# Mutating an antibody Fv against a HicA family toxin

The most distinctive residue of the site was an arginine that projected from a helix and formed salt bridges to both antibody chains. It belonged to the target, a bacterial HicA family toxin from a type II toxin-antitoxin system. All structures and effects described here came from comparing computed predictions, and none was measured.

Target sequence: MKLPRDLSGTEVARRLARHYGYRVTRTRGSHMTVTLTARGEDHQVTVPRHRDVRIGTLNAIIADVAAFLGLPKQAVCDTLFG

Starting Fv: VH: EVQLVESGGGLVQPGGSLRLSCAASGFTFSYYFMSWVRQAPGKGLEWVSVIWFIGDTYYADSVKGRFTISRHNSKNTLYLQMNSLRAEDTAVYYCARNGGYFEVWGQGTTVTVSS VL: DIVMTQSPSFLSASVGDRVTITCRASQGIYYNLAWYQQKPGKAPKLLIYAADDLESGVPSRFSGSGSGTEFTLTISSLQPEDFATYYCQQAFGQHKYTFGQGTKLEIK

That arginine was Arg18. Antibody residues carry HC (heavy chain) or LC (light chain), and residues without a prefix belong to the target. Numbering is sequential along each chain and follows no antibody scheme.

## 1. HC Y32D, HC Y101R and LC Y30L

With these mutations, predicted affinity fell far below that of the starting design. HC Tyr32 had rested on Thr79 and HC Tyr101 on Ala17, while LC Tyr30 had lain along the Val24–Arg26 strand, hydrogen bonding to the Thr25 backbone. The variant could not be placed reliably, so its contacts were unknown and no single mutation could be blamed.

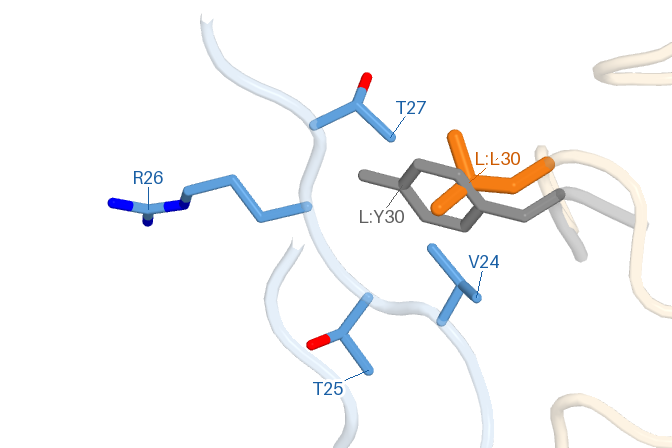
LC Y30L beside target Val24 to Thr27, with the old side chain gray, the new one orange and target residues blue. Only one of the repeated predictions is pictured each time, with dashes for its possible hydrogen bonds; a bond that most other predictions lack is treated as absent in the text.

## 2. HC Y32F and HC F53L

With this pair engineered in, the target was predicted to find the Fv an essentially unchanged partner. HC Phe32 only grazed Thr79, and HC Leu53 kept Leu69 and Leu71 but lost Tyr20. The HC Asp56 salt bridge to Arg39 also went, perhaps offset by new packing against Leu71 and Arg39. Neither mutation was kept.

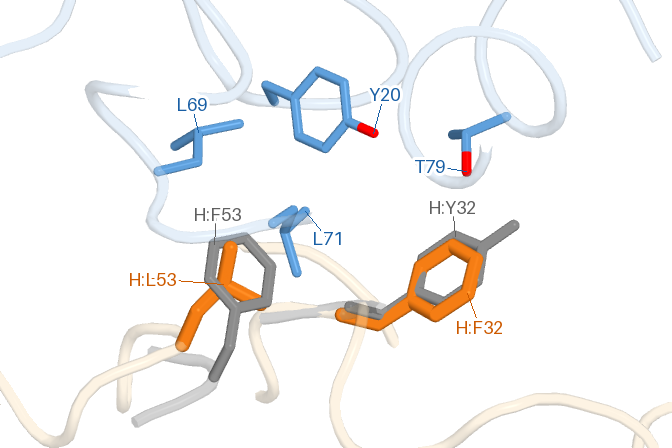
HC F53L and HC Y32F with target Tyr20, Leu69, Leu71 and Thr79.

## 3. HC D56N and LC F92L

These substitutions reduced predicted affinity. HC Asn56 still lay against Arg39 but, being neutral, could not keep the aspartate's salt bridge. LC Leu92 preserved both the packing and the backbone hydrogen bond to Arg23. The lost charge therefore seemed the likelier cause, although it was not tested alone.

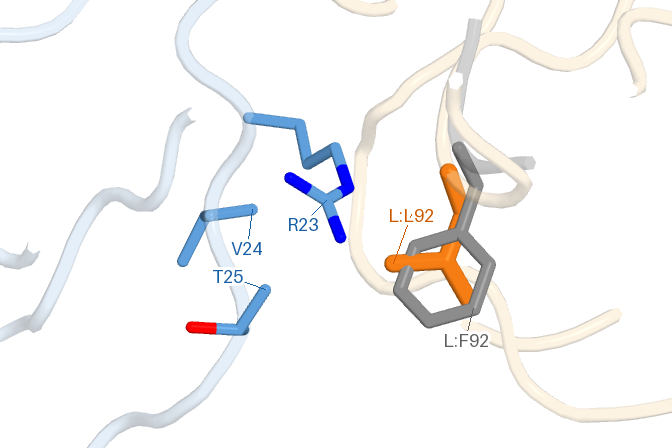
LC F92L with target Arg23, Val24 and Thr25.

## 4. LC F92Y

Modelled binding after LC F92Y moved neither up nor down to any clear degree. Tyrosine met Arg23 as phenylalanine had, and the hydrogen bond came from the antibody backbone, which both residues share. The added hydroxyl apparently offered little, and the starting design remained the running best.

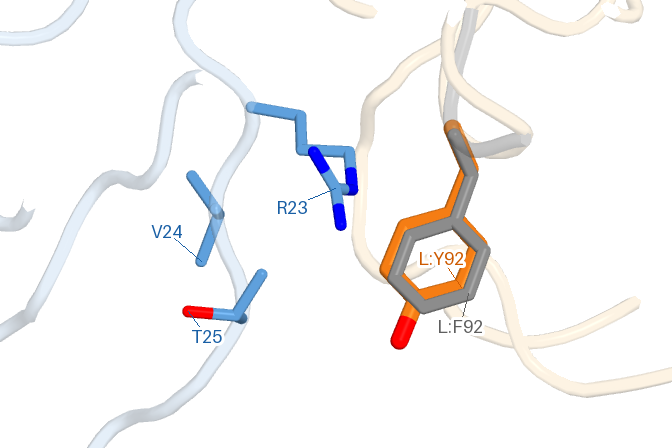
LC F92Y with target Arg23, Val24 and Thr25.

## 5. HC F33P

With HC F33P, computed affinity fell. The phenylalanine had leaned on Tyr20, whereas proline made no lasting target contact. Nearby, HC Trp52 lost Phe68, and HC Asp56 traded its Arg39 salt bridge for a backbone hydrogen bond. Proline probably left hydrophobic surface uncovered and may also have disturbed the neighbouring loop.

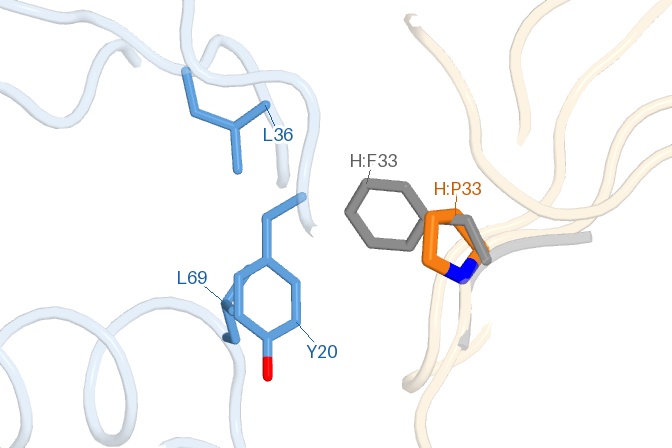
HC F33P with target Tyr20, Leu36 and Leu69.

## 6. HC F53T

Given HC F53T, the Fv was expected to be much the same partner as before, and the mutation was not kept. The ring had touched Tyr20, Leu69 and Leu71. Threonine retained the Leu71 packing and hydrogen bonded to the Leu69 backbone, plausibly compensating for its smaller surface.

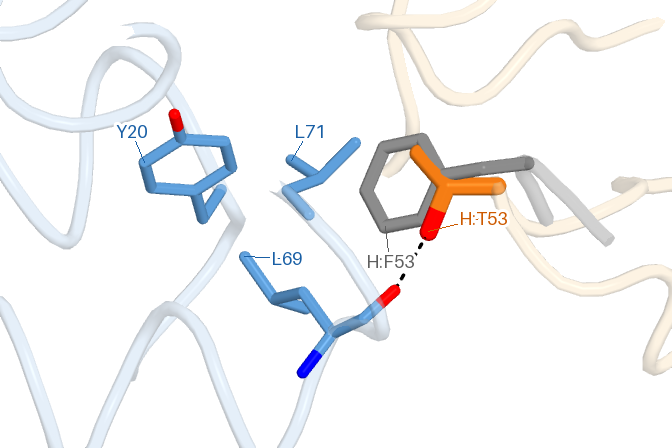
HC F53T with target Tyr20, Leu69 and Leu71.

## 7. HC G99L

The HC G99L substitution enhanced predicted affinity, and this variant became the running best. Glycine in CDR-H3 had made no stable contact, but leucine reached Gly21, whose lack of a side chain permits close approach. The LC gained packing against Arg14, Thr25 and Thr27, while some contacts with Thr79, Val24 and Thr37 lapsed. The benefit may have come from filling space, from this resettling, or from both.

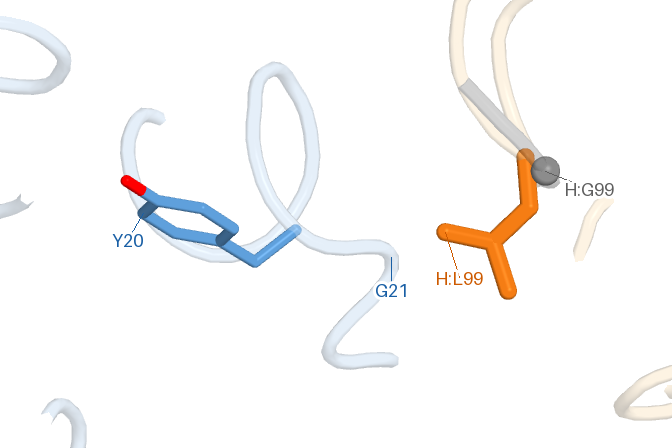
HC G99L with target Tyr20 and Gly21.

## 8. LC Y30W

Relative to the running best, modelled binding after LC Y30W moved downward. Tryptophan still covered Val24 to Arg26, but lost Thr27 and the hydrogen bond to the Thr25 backbone, and LC Tyr31 left Met32. A larger ring apparently could not replace the fit and polar contact of tyrosine.

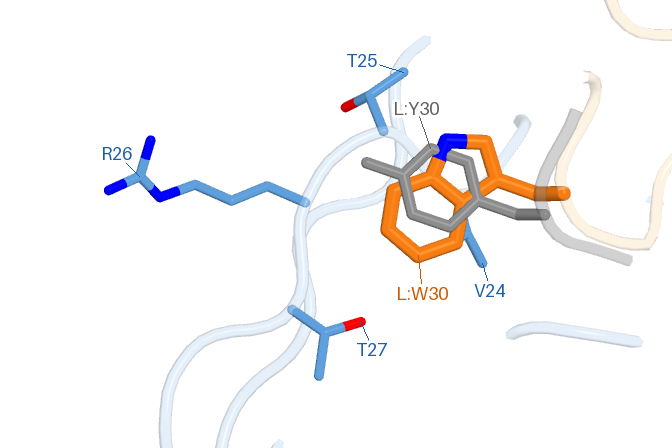
LC Y30W with target Val24 to Thr27.

## 9. HC S30L, HC W52M and LC E55Q

With these mutations, predicted affinity fell steeply. HC Ser30 had only brushed Leu71, and leucine found no lasting partner. HC Met52 kept Leu36 and Ala38 but missed Phe68 and Leu69, and LC Gln55 made a hydrogen bond to Arg18 in place of a salt bridge. The Arg39 salt bridge and the CDR-H3 contacts with His19 and Gly21 went too, so the cost was probably shared.

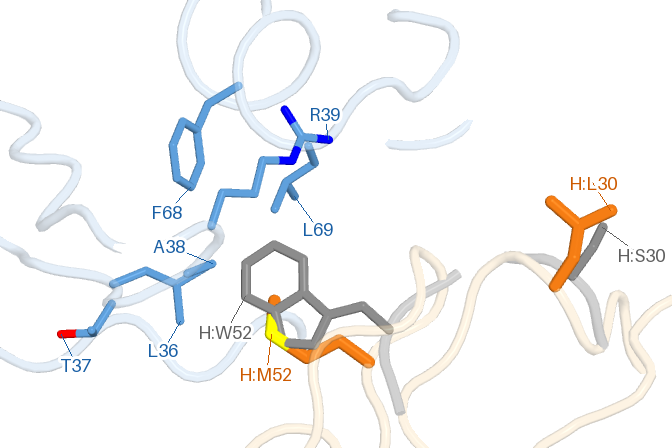
HC W52M and HC S30L with target Leu36 to Arg39, Phe68 and Leu69.

## 10. HC I54V and HC Y101R

With this pair engineered in, the target was predicted to find the Fv a far looser partner, and no dependable binding mode emerged. HC Ile54 had scarcely reached Gly70, whereas HC Tyr101 had sat against Ala17 and Arg18. Placing an arginine beside Arg18 could be repulsive, which would also fit the first variant, but HC Y101R was never tried alone.

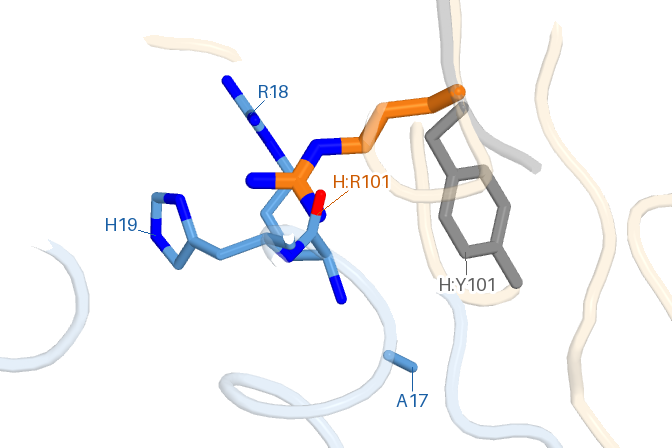
HC Y101R, laid onto the earlier design's pose, with target Ala17, Arg18 and His19.

## 11. HC Y31F

The HC Y31F substitution was roughly neutral for predicted affinity and was not carried forward. Phenylalanine rested on Pro72 and Ala75 just as tyrosine had, suggesting that the ring did the work. Some LC contacts with Arg14 disappeared without evident cost.

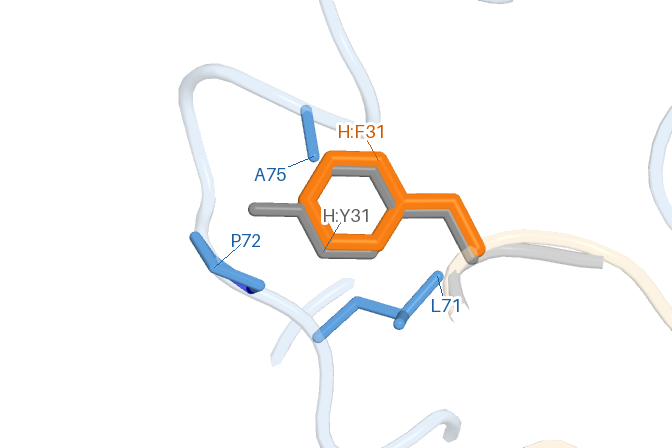
HC Y31F with target Leu71, Pro72 and Ala75.

## 12. HC E103L, LC Y30D and LC D52L

Modelled binding after these mutations moved downward. HC Leu103 still touched Arg18 but gave up the salt bridge, and LC Leu52 lost the bridge to Arg14. LC Asp30 merely skimmed Val24 where tyrosine had covered the strand, and neighbouring LC Tyr31 lost its packing. Lost charge pairing and lost strand coverage were both plausible causes.

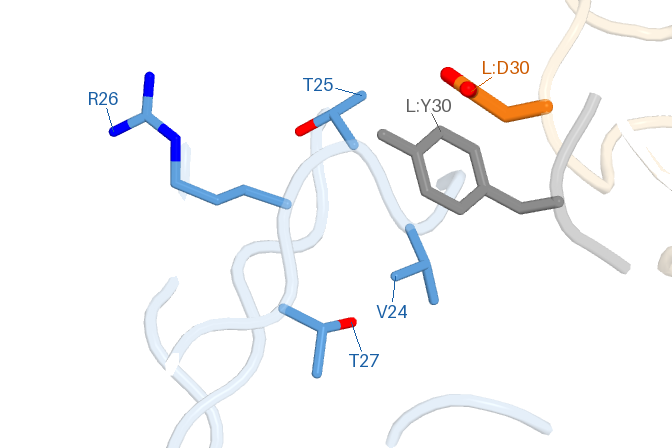
LC Y30D with target Val24 to Thr27.

## 13. HC F33Y, HC N98T and LC N32K

With this combination, computed affinity fell sharply. HC Phe33 had contacted Tyr20, while HC Asn98 and LC Asn32 had hydrogen bonded to the backbones of His19 and Val24, respectively. Such bonds depend on side-chain length and geometry, which threonine and lysine would alter, but the complex was too uncertain to show what had happened.

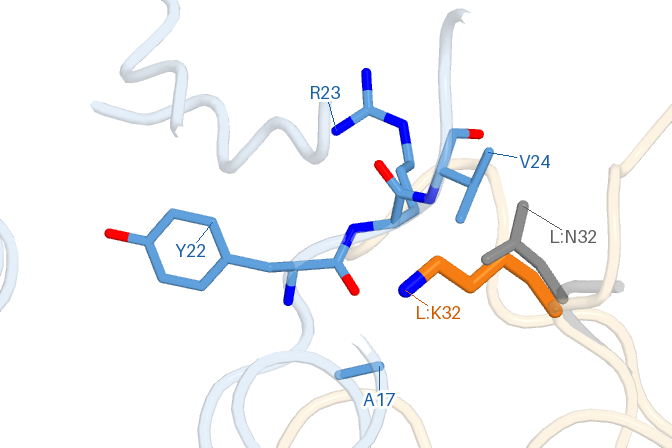
LC N32K, laid onto the earlier design's pose, with target Ala17, Tyr22, Arg23 and Val24.

## 14. HC L99P

Carrying HC L99P, the Fv was expected to be a largely unchanged partner. Proline touched Tyr20 where leucine had touched Gly21. HC Phe33 lost Tyr20 and HC Asn98 lost its His19 hydrogen bond, while LC His95 regained its bond to Thr37. The exchanges seemed to cancel, and leucine stayed.

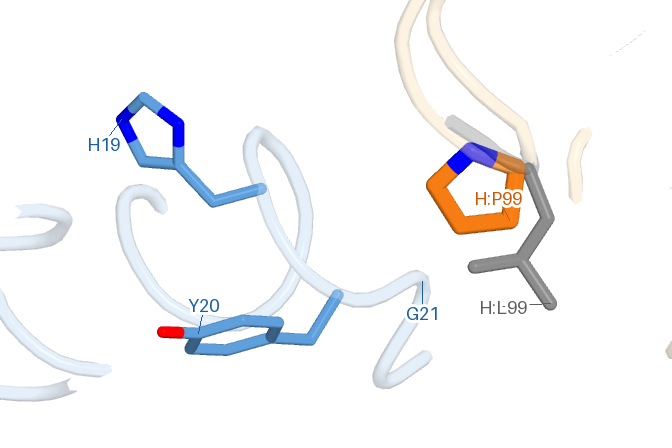
HC L99P with target His19, Tyr20 and Gly21.

## 15. HC W52F and LC Y31E

These substitutions enhanced predicted affinity, and both entered the running best. LC Tyr31 had lain against Arg14, Val24 and Met32; glutamate kept Val24 and formed a salt bridge to Arg14. HC Phe52 retained only Ala38 from the tryptophan's broad patch, though HC Phe33 picked up Leu69. The new charge pair was an attractive explanation, but the mutations were not separated.

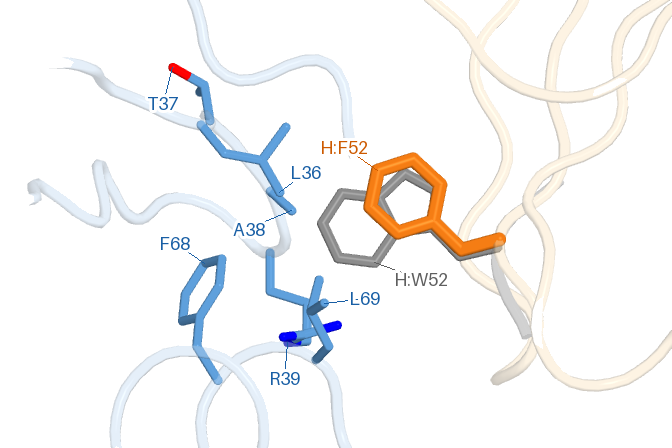
HC W52F with target Leu36 to Arg39, Phe68 and Leu69.

## 16. HC F33I, HC F53P and LC D53E

Modelled binding after these mutations moved upward, and all were carried forward. HC Ile33 kept Tyr20 and HC Pro53 kept Leu71, each releasing Leu69, which HC Phe52 now reached. LC Glu53 preserved the Arg14 salt bridge, while HC Asp56 swapped its Arg39 bridge for a backbone hydrogen bond. Smaller side chains may have let the HC loops settle better, but the contacts did not clearly explain the gain.

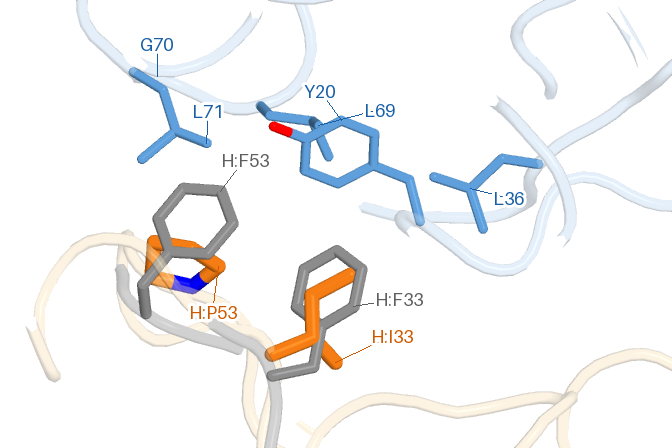
HC F53P and HC F33I with target Tyr20, Leu36 and Leu69 to Leu71.

## 17. HC Y58D and LC Y30F

With this pair, predicted affinity fell a long way. HC Tyr58 had touched Ala38 and hydrogen bonded to the backbones of Arg39 and Gly40, none of which aspartate maintained. LC Phe30 stayed on the strand but lost Thr27 and the Thr25 hydrogen bond, and LC Glu31 lost Arg14 and Val24. Both tyrosines may have served as anchors on the target backbone.

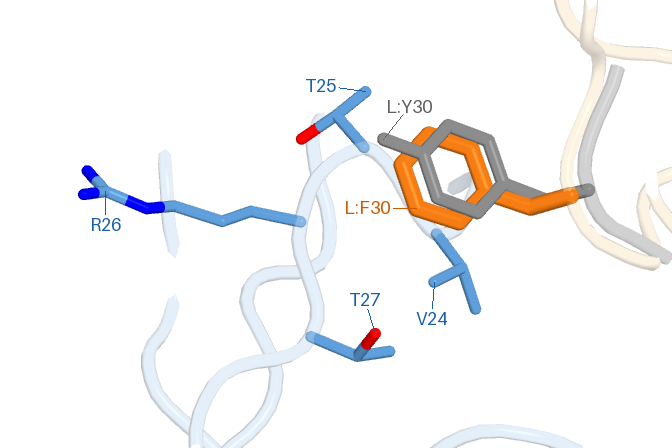
LC Y30F with target Val24 to Thr27.

## 18. HC E103D and LC Y30F

With these mutations engineered in, the target was predicted to find the Fv a much looser partner, and its placement was unreliable. HC Glu103 had bridged to Arg18, which the shorter aspartate might struggle to reach. LC Phe30 lacked the hydroxyl that presumably bonded to Thr25. Either change, or both, could have been responsible.

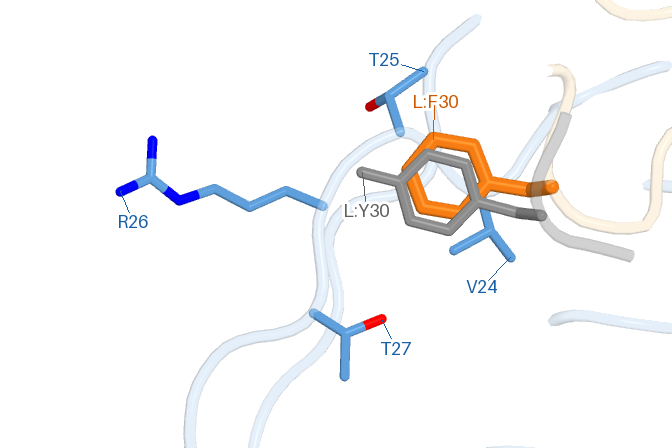
LC Y30F with target Val24, Thr25, Arg26 and Thr27.

## The final design and what the target wants

The overall best was variant 16, which carried HC F33I, W52F, F53P and G99L together with LC Y31E and D53E. It was predicted to bind far better than the starting design, with a confidently modelled interface.

Final Fv: VH: EVQLVESGGGLVQPGGSLRLSCAASGFTFSYYIMSWVRQAPGKGLEWVSVIFPIGDTYYADSVKGRFTISRHNSKNTLYLQMNSLRAEDTAVYYCARNLGYFEVWGQGTTVTVSS VL: DIVMTQSPSFLSASVGDRVTITCRASQGIYENLAWYQQKPGKAPKLLIYAADELESGVPSRFSGSGSGTEFTLTISSLQPEDFATYYCQQAFGQHKYTFGQGTKLEIK

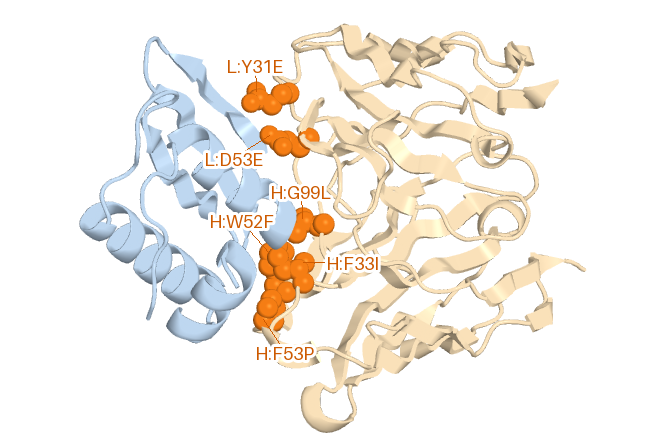
The whole final complex, with the target pale blue, the Fv pale orange and side chains that differ from the start as orange spheres.

The predictions favored acidic side chains around the target's helical arginines: LC Glu31, Asp52 and Glu53 at target Arg14, and HC Glu103 and LC Glu55 at target Arg18. They also favored keeping the residues that hydrogen bonded to target backbone, namely LC Tyr30, LC Asn32, HC Tyr58 and HC Asn98. The case was strongest for LC Tyr30, since every variant replacing it did worse, including a single mutant. The others were changed only in combinations.

Against the hydrophobic patch of Tyr20, Leu36, Leu69 and Leu71, the preferred set was HC Ile33, Phe52 and Pro53, nonpolar but smaller than the originals. At HC position 99, leucine outperformed glycine and proline did about as well as leucine, although the Gly21 contact did not persist in the final complex. HC positions 31 and 53 and LC position 92 tolerated some variation.

The changes to avoid, on these predictions, were proline at HC position 33 and any tested replacement of LC Tyr30. With less certainty, because they came in combinations, the predictions also argued against arginine at HC position 101, removing the other backbone anchors, and neutralizing the acids that faced Arg14, Arg18 or Arg39.